# Changes to a nanobody directed at a SnoaL-like polyketide cyclase

The target was a SnoaL-like polyketide cyclase from Actinomycetes: MSPEENKAIVANYLEQAWGKGDWAVAEEVVADDVVFHDQIREGDLPAGREGMREAMRRISTGLPDFTMDVHELIAEGDFVVIRWSSTGTHNGFFNGFPATGRSVTLESISIVRLKDGRIVEGWQEADQFGAARQLGMLPKGNMPKPMAWLVVKGIRLKDRLSRRGRTA

The starting nanobody, numbered sequentially along its chain, was: QVQLVESGGGLVQPGGSLRLSCAASGSISRLGRLGWYRQAPGEQRESVASMLLDIVLTYADSVKGRFTISRDNAKNTVALQMNSLKPEDTAVYYCHAARLRIGGNIDYWGQGTQVTVSS

The two are predicted to dock like this:
């Protein structure tokens, strides 16, 4: 399929599955055994298409007013790149934290690979650090140097204890 | 919140042209679907033209080749260029935007602008 055809397939998928909740379209467009590579995602998601569905369920629970703004949709070869941002209010349990009531904007870049008109592989990078700051879970700036050194000392101690086993 | 305001409607003779404009409050860049609908008296509202994420353009068969949808991000507007107008194009024209939201799009509608094609 051409890059233009792949781009249109992804655009329709975003509208129908994500925007309208029409999961029959997701079953047509996303391969059952799709592989998502996400170093900073929740990590305990099921494999394949079911993992995508569970990720969306978690977003709907934590940010029920979640919306997307697509800034760029770029295709080359079998790849489609999506630069997007999303906004929601943290009004439910999300990423291990109860609702904070704060508004959050998450900046993201996603890459998907298509084969025969189906999404078979994907990657997503997102500004999780920025989102955590907006939710009040991290400081807005760099930590003072003495405090940063205390954090590093704690990390080093924990690593030494793990390597040696328990000291009791 | 997005608010949509149409302009550019009016009375025109058959074969003439009009350009409708829709100004948006807030960002309309990459709202999921942007488009134009119309409703003639006694008829149901119908889709005329739309664009999905600035990628996929769709036109009703009755207007294909005569109407062109476009977007001007600098002015935050969506336009419908209507050429070779026919009496059958007489209707109230509505600007429509749908923002992507998990579990259902959020739809925004303008108040409408009258287009009358009459000799």
């Amino acid at each position: 399929m051409s890059p233009e055809e792949n781009k249109a397939i992804v655009a329709n998928y975003l509208e129908q599955a994500w925007g309208k909740g029409d999961w029959a379209v997701a079953e047509e467009v996303v391969a059952d055994d799709v592989v998502f590579h996400d170093q900073i995602r929740e990590g305990d998601l099921p494999a394949g298409r079911e993992g995508m569905r569970e990720a969306m369920r978690r977003i709907s629970t934590g940010l029920p007013d979640f919306t997307m703004d697509v800034h760029e949709l770029i295709a080359e070869g079998d790849f489609v790149v999506i630069r997007w941002s999303s906004t929601g209010t943290h009004n439910g349990f999300f990423n291990g934290f109860p609702a904070t009531g704060r508004s959050v904007t998450l900046e993201s870049i996603s890459i998907v690979r298509l084969k025969d008109g189906r999404i078979v592989e994907g990657w997503q990078e997102a500004d999780q650090f920025g989102a955590a700051r907006q939710l009040g879970m991290l400081p807005k700036g760099n930590m003072p140097k003495p405090m940063a050194w205390l954090v590093v000392k704690g990390i080093r101690l924990k690593d030494r204890l793990s390597r040696r086993g328990r000291t009791a | 919140q997005v608010q949509l305001v149409e302009s550019g409607g009016g009375l025109v003779q058959p074969g003439g042209s009009l350009r409708l404009s829709c100004a948006a409050s807030g960002s309309i860049s990459r709202l999921g679907r942007l488009g134009w609908y119309r409703q003639a008296p006694g008829e149901q509202r119908e889709s005329v033209a739309s664009m999905l994420l600035d990628i996929v353009l769709t036109y009703a068969d009755s207007v294909k080749g005569r109407f062109t949808i476009s977007r001007d991000n600098a002015k935050n507007t969506v336009a419908l260029q209507m050429n070779s107008l026919k009496p059958e194009d007489t209707a109230v024209y509505y600007c429509h935007a749908a923002r992507l939201r998990i579990g259902g799009n959020i739809d925004y509608w303008g108040q409408g602008t009258q287009v009358t094609v009459s000799s």

All structures and shifts in binding came from computational assessment of predicted interfaces, and none was measured.

## Step 1: L52I + R99Y

Predicted affinity following L52I + R99Y turned out far lower than that of the starting design, which remained the incumbent. In the binder, L52 of CDR2 had rested against target A11 and E15, while R99 of CDR3 had touched target T67 and formed a salt bridge with D69. The variant could not be placed reliably on the target. Tyrosine cannot supply arginine's charge, and isoleucine branches closer to the backbone than leucine, so either change may have contributed.

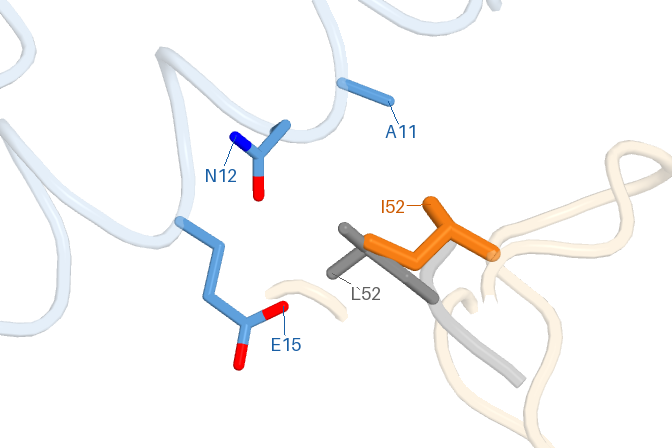
L52I is shown near target A11, N12 and E15, with the old side chain gray, the new one orange and target residues blue. Only one of the repeated predictions is pictured each time, with dashes for its possible hydrogen bonds; the text counts only contacts that most of the models share.

## Step 2: L52F + R101E

The affinity prediction for L52F + R101E was a steep decline from the incumbent, with no dependable bound structure. Binder R101, in CDR3, had lain against target T67 and hydrogen-bonded to the backbone of P64. Glutamate might have been repelled by nearby target D65, or phenylalanine might have crowded target A11 and E15, but the effects were not separated.

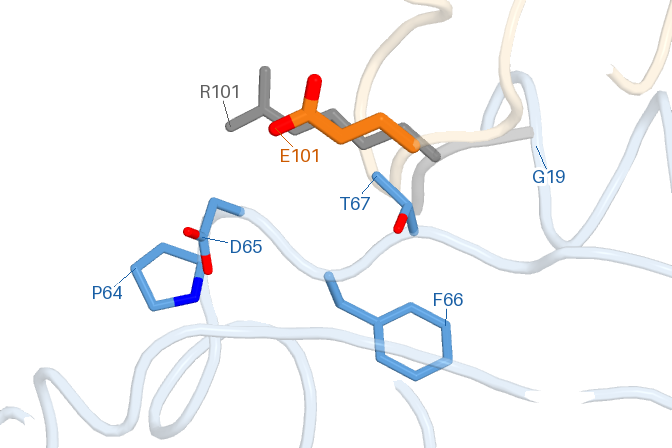
R101E is shown with target G19, P64, D65, F66 and T67.

## Step 3: L52A

When L52A alone was introduced into the incumbent, predicted binding declined sharply, and no trustworthy complex emerged. Alanine probably could not reach the surface that leucine had covered at target A11 and E15. Together with the preceding steps, this suggested a need for leucine's size and shape, although only alanine was tested in isolation.

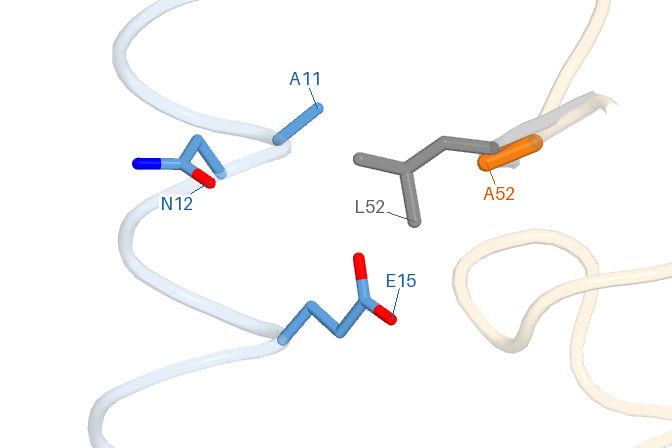
L52A is shown beside target A11, N12 and E15.

## Step 4: I55V + G103V

Given I55V + G103V, the variant was expected to surpass the incumbent in binding, and it took its place. In CDR2, I55 had contacted target K7 and L73, whereas the shorter valine lay along the target helix at K7, A8 and A11. In CDR3, G103 had only grazed target W18, G19 and K20, whereas valine leaned on target P64.

Binder L52 and L53 also reached target N12 and L14, respectively, and binder I102 gained a backbone hydrogen bond with target W18. The bonds from binder R101 to target P64 and from binder G104 to target G19 disappeared. Closer nonpolar packing may have outweighed those losses, but neither change could be credited alone.

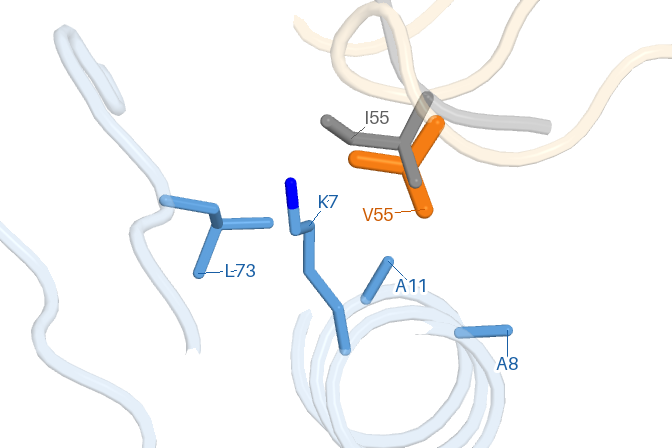
I55V is shown with target K7, A8, A11 and L73.

## Step 5: I102V + V103M

Modelled affinity following I102V + V103M was lower, and the pair was discarded. Binder I102, in CDR3, had nestled among target W18, M56, I59, S60 and F66. Valine retained only S60 and F66, keeping the backbone bond to F66 but losing that to W18. Binder M103 gave up target P64 and merely brushed S60. Poorer filling of a largely hydrophobic patch was a plausible cause, though both changes removed contacts.

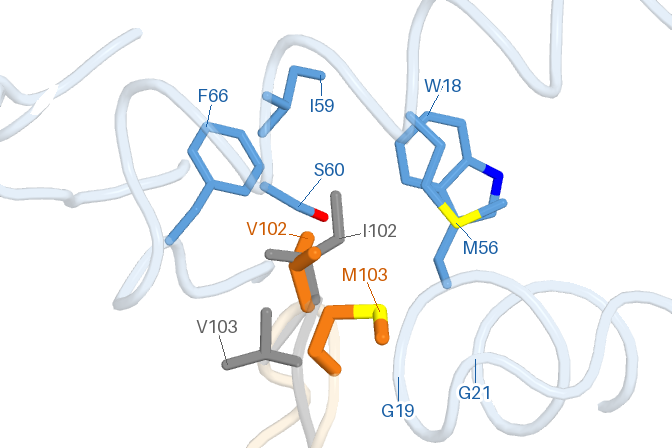
I102V + V103M is shown with target W18, M56, I59, S60 and F66.

## Step 6: L100W

For L100W, the computed affinity was an improvement over the incumbent, and the change was carried forward. Binder L100, in CDR3, had contacted target E15, G19 and M68. Tryptophan kept these contacts and the backbone hydrogen bond with M68, and extended to target L14 and W18. Its broad ring probably filled the space between the target's helix and loop more completely. The gain came even though binder L53 left target L14 and binder I102 lost its bond to target W18.

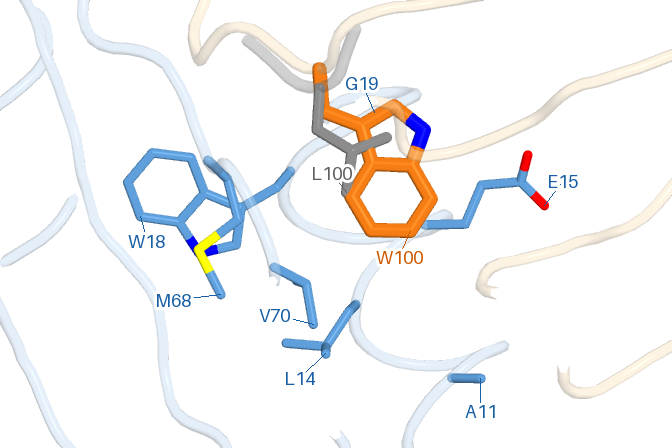
L100W is shown among target L14, E15, W18, G19 and M68.

## Step 7: I102L

With I102L introduced, predicted binding held about steady, and the incumbent was retained. Leucine preserved the packing against target W18, I59 and S60 and the backbone bond with F66, but no longer pressed against M56, P64 or F66. A hydrophobic side chain of equal size apparently served about as well despite its narrower footprint.

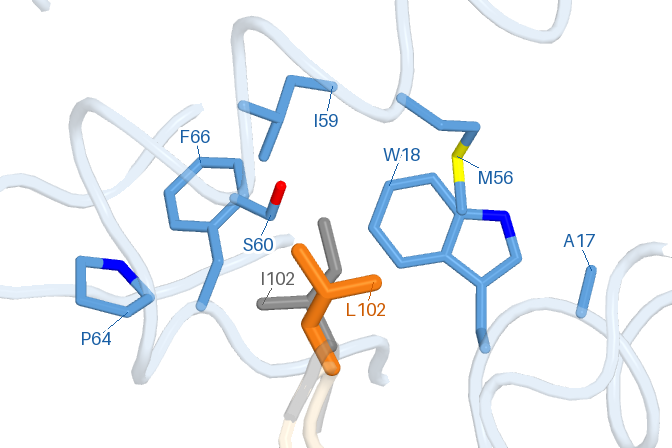
I102L is shown with target W18, M56, I59, S60, P64 and F66.

## Step 8: R101K

The R101K variant was expected to roughly equal the incumbent in binding and was not adopted. Arginine had lain against target D65, while lysine only skimmed target W18, G19, D65, F66 and T67. Keeping a positive charge near the acidic D65 may have mattered more than close packing.

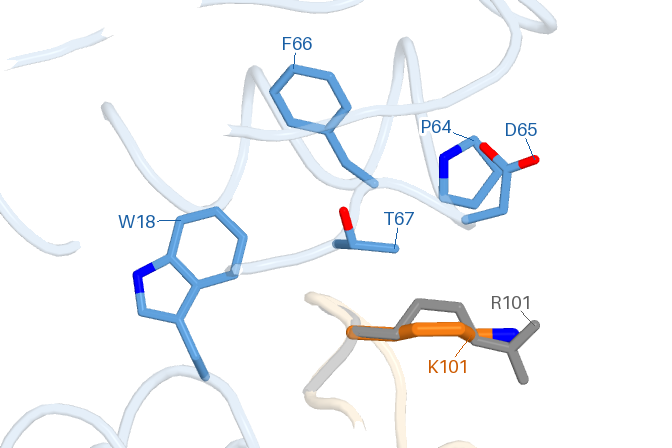
R101K is shown near target W18, P64, D65, F66 and T67.

## Step 9: V55Y

Computed affinity after V55Y came out lower, so valine stayed. Tyrosine kept the contact with target K7, reached L73 and hydrogen-bonded to its backbone, but relinquished A8 and A11. Binder N105 also lost its hydrogen bond to target G19. The new bond seemingly did not compensate for the close fit of a small side chain against the helix.

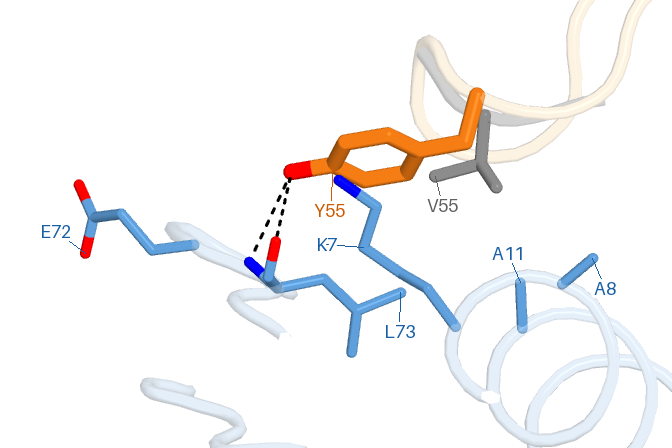
V55Y is shown with target K7, A8, A11, E72 and L73.

## Step 10: A98Q + I102L + V103G

Predicted affinity for A98Q + I102L + V103G marked an improvement, and this variant became the incumbent. Binder position 98, in CDR3, made no persistent target contact before or after. Binder L102 sat against target W18, S60 and F66 and kept the backbone bond with F66, while dropping M56, I59 and P64. The restored G103 scarcely reached target P64, and binder L53 gained target L73.

These contacts did not readily explain the gain. Because I102L alone had been neutral, the benefit presumably involved one of the other changes or the combination, perhaps through the shape of the loop.

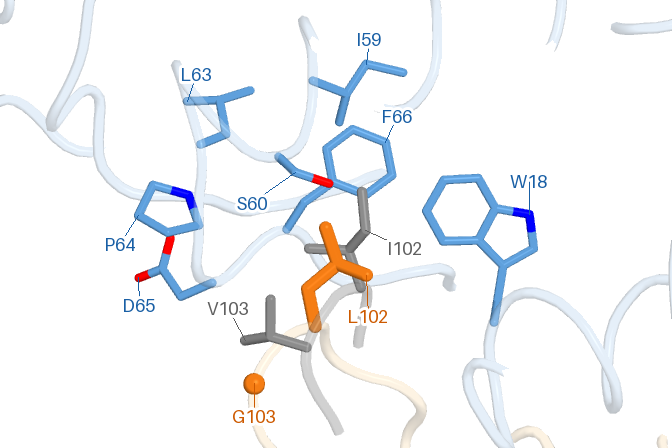
I102L + V103G is shown with target W18, I59, S60, P64 and F66.

## Step 11: R30N

When R30N was introduced into CDR1, modelled binding was essentially unchanged, and arginine was kept. Both side chains rested against target D69 and H71. Since a shorter, neutral residue made the same contacts, arginine's length and charge appeared dispensable here.

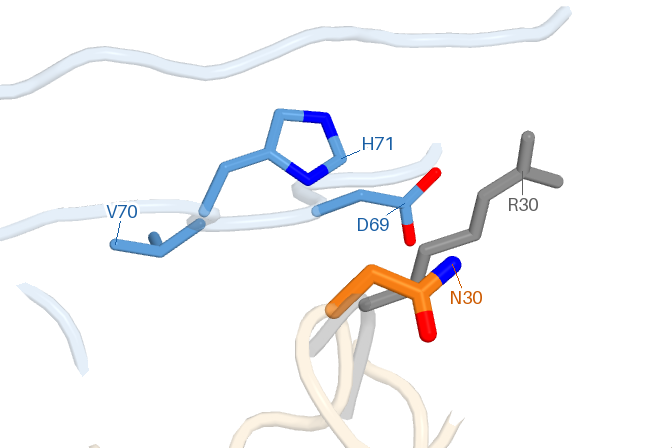
R30N is shown beside target D69, V70 and H71.

## Step 12: R101L

Given R101L, the variant was expected to fall short of the incumbent in binding and was set aside. Arginine had contacted target D65 and T67, whereas leucine touched only D65. Binder L102 gained target M56 and I59 without making up the difference. As lysine had been tolerated with little packing, the likelier cause was the exchange of a positive charge for a nonpolar group beside an aspartate.

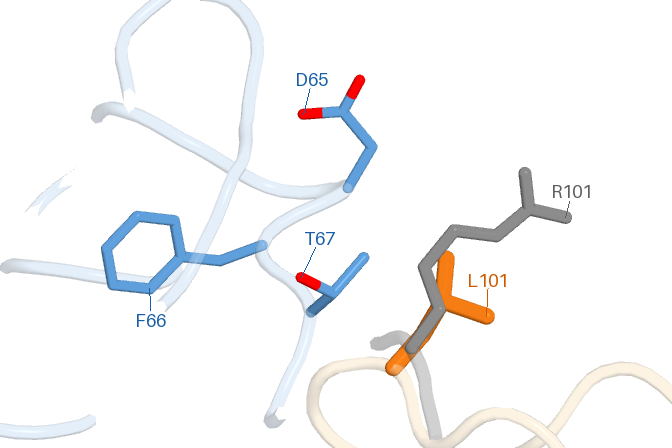
R101L is shown with target D65, F66 and T67.

## Step 13: L53R + R99P + W100Y

Predicted affinity following L53R + R99P + W100Y proved far lower, and the incumbent stood. No reliable bound arrangement was obtained, so only the former contacts offered clues. Binder L53 had occupied a nonpolar patch formed by target A11, V70 and L73, an unlikely home for arginine. Proline could not reproduce the salt bridge from binder R99 to target D69, and tyrosine offered a smaller ring than binder W100 to target L14, W18 and M68. Any of these could have contributed.

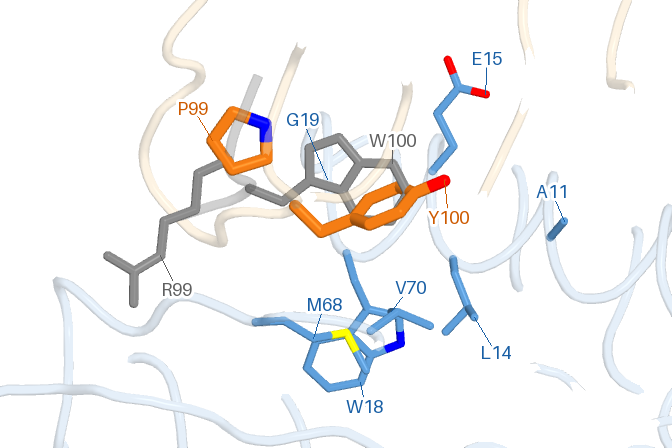
R99P + W100Y is shown with target L14, E15, W18, G19, M68 and V70.

## Step 14: V55I + L102P + I106L

The affinity computed for V55I + L102P + I106L represented a decline, and the changes were dropped. Binder I55 kept valine's contacts with target K7, A8 and A11, while CDR3 position 106 went from no lasting contact to a faint one with target T67. Binder P102 touched target F66 and M68 but lost W18, S60 and the backbone bond with F66. Binder W100 also ceased packing against target M68, although binder R99 gained a hydrogen bond to target T67. Proline lacks a backbone amide hydrogen, which made it the leading suspect, but it was not tested alone.

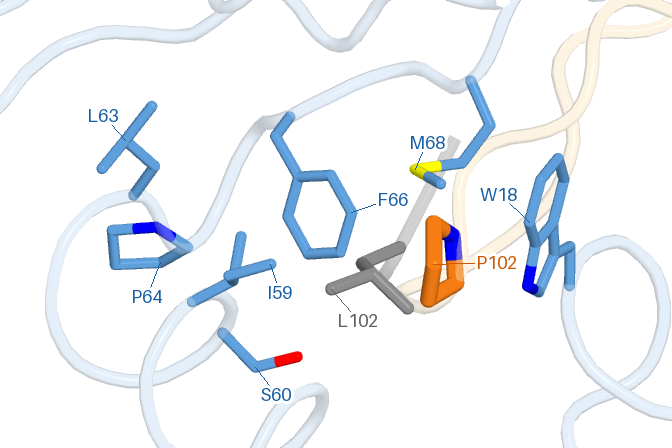
L102P is shown among target W18, I59, S60, F66 and M68.

## Step 15: L53F + W100E

When L53F + W100E was introduced, predicted binding fell drastically, leaving no credible complex and the incumbent in place. Glutamate would have put a negative charge beside target E15 and removed the ring that covered target L14, W18 and M68. Phenylalanine might also have been too bulky for leucine's site at target A11, V70 and L73. Their separate shares remained unknown.

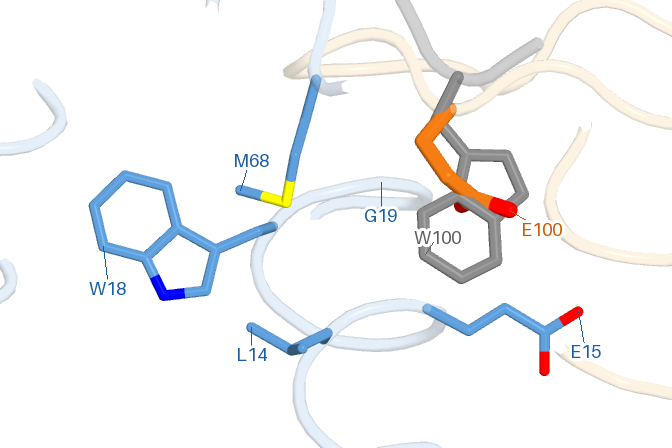
W100E is shown with target L14, E15, W18, G19 and M68.

## The final design: I55V + A98Q + L100W + I102L

The best design arose in step 10 and was predicted to bind far better than the starting nanobody: QVQLVESGGGLVQPGGSLRLSCAASGSISRLGRLGWYRQAPGEQRESVASMLLDVVLTYADSVKGRFTISRDNAKNTVALQMNSLKPEDTAVYYCHAQRWRLGGNIDYWGQGTQVTVSS

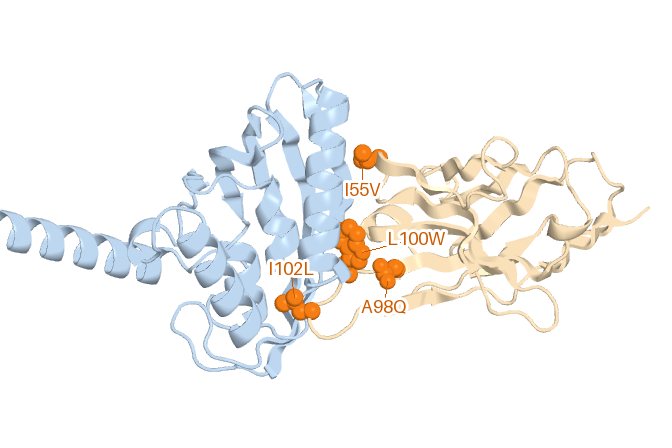
The whole final complex is shown with the target pale blue, the binder pale orange and side chains that differ from the start as orange spheres.

In CDR3, the predictions favored tryptophan at position 100, spanning target L14, W18 and M68, the only change that helped when made alone. Position 102 suited leucine or isoleucine against target W18 and S60. Backbone hydrogen bonds joined these binder positions to target M68 and F66, respectively. Around them, positive binder residues faced acidic target residues: R99 at D69, arginine or lysine at position 101 near D65, and R33, which was never varied, at E15.

In CDR2, the predictions favored compact aliphatic side chains, with L52, L53 and V55 gathered around target A11. Binder position 30 tolerated asparagine, while the individual value of binder Q98 and G103 remained unresolved.

The clearest changes to avoid, according to the predictions, were alanine at 52, tyrosine at 55 and leucine at 101. Acidic residues at 100 or 101, valine or proline at 102, and replacements of L53 or R99 were also disfavored, although these were seen only in combination with other changes.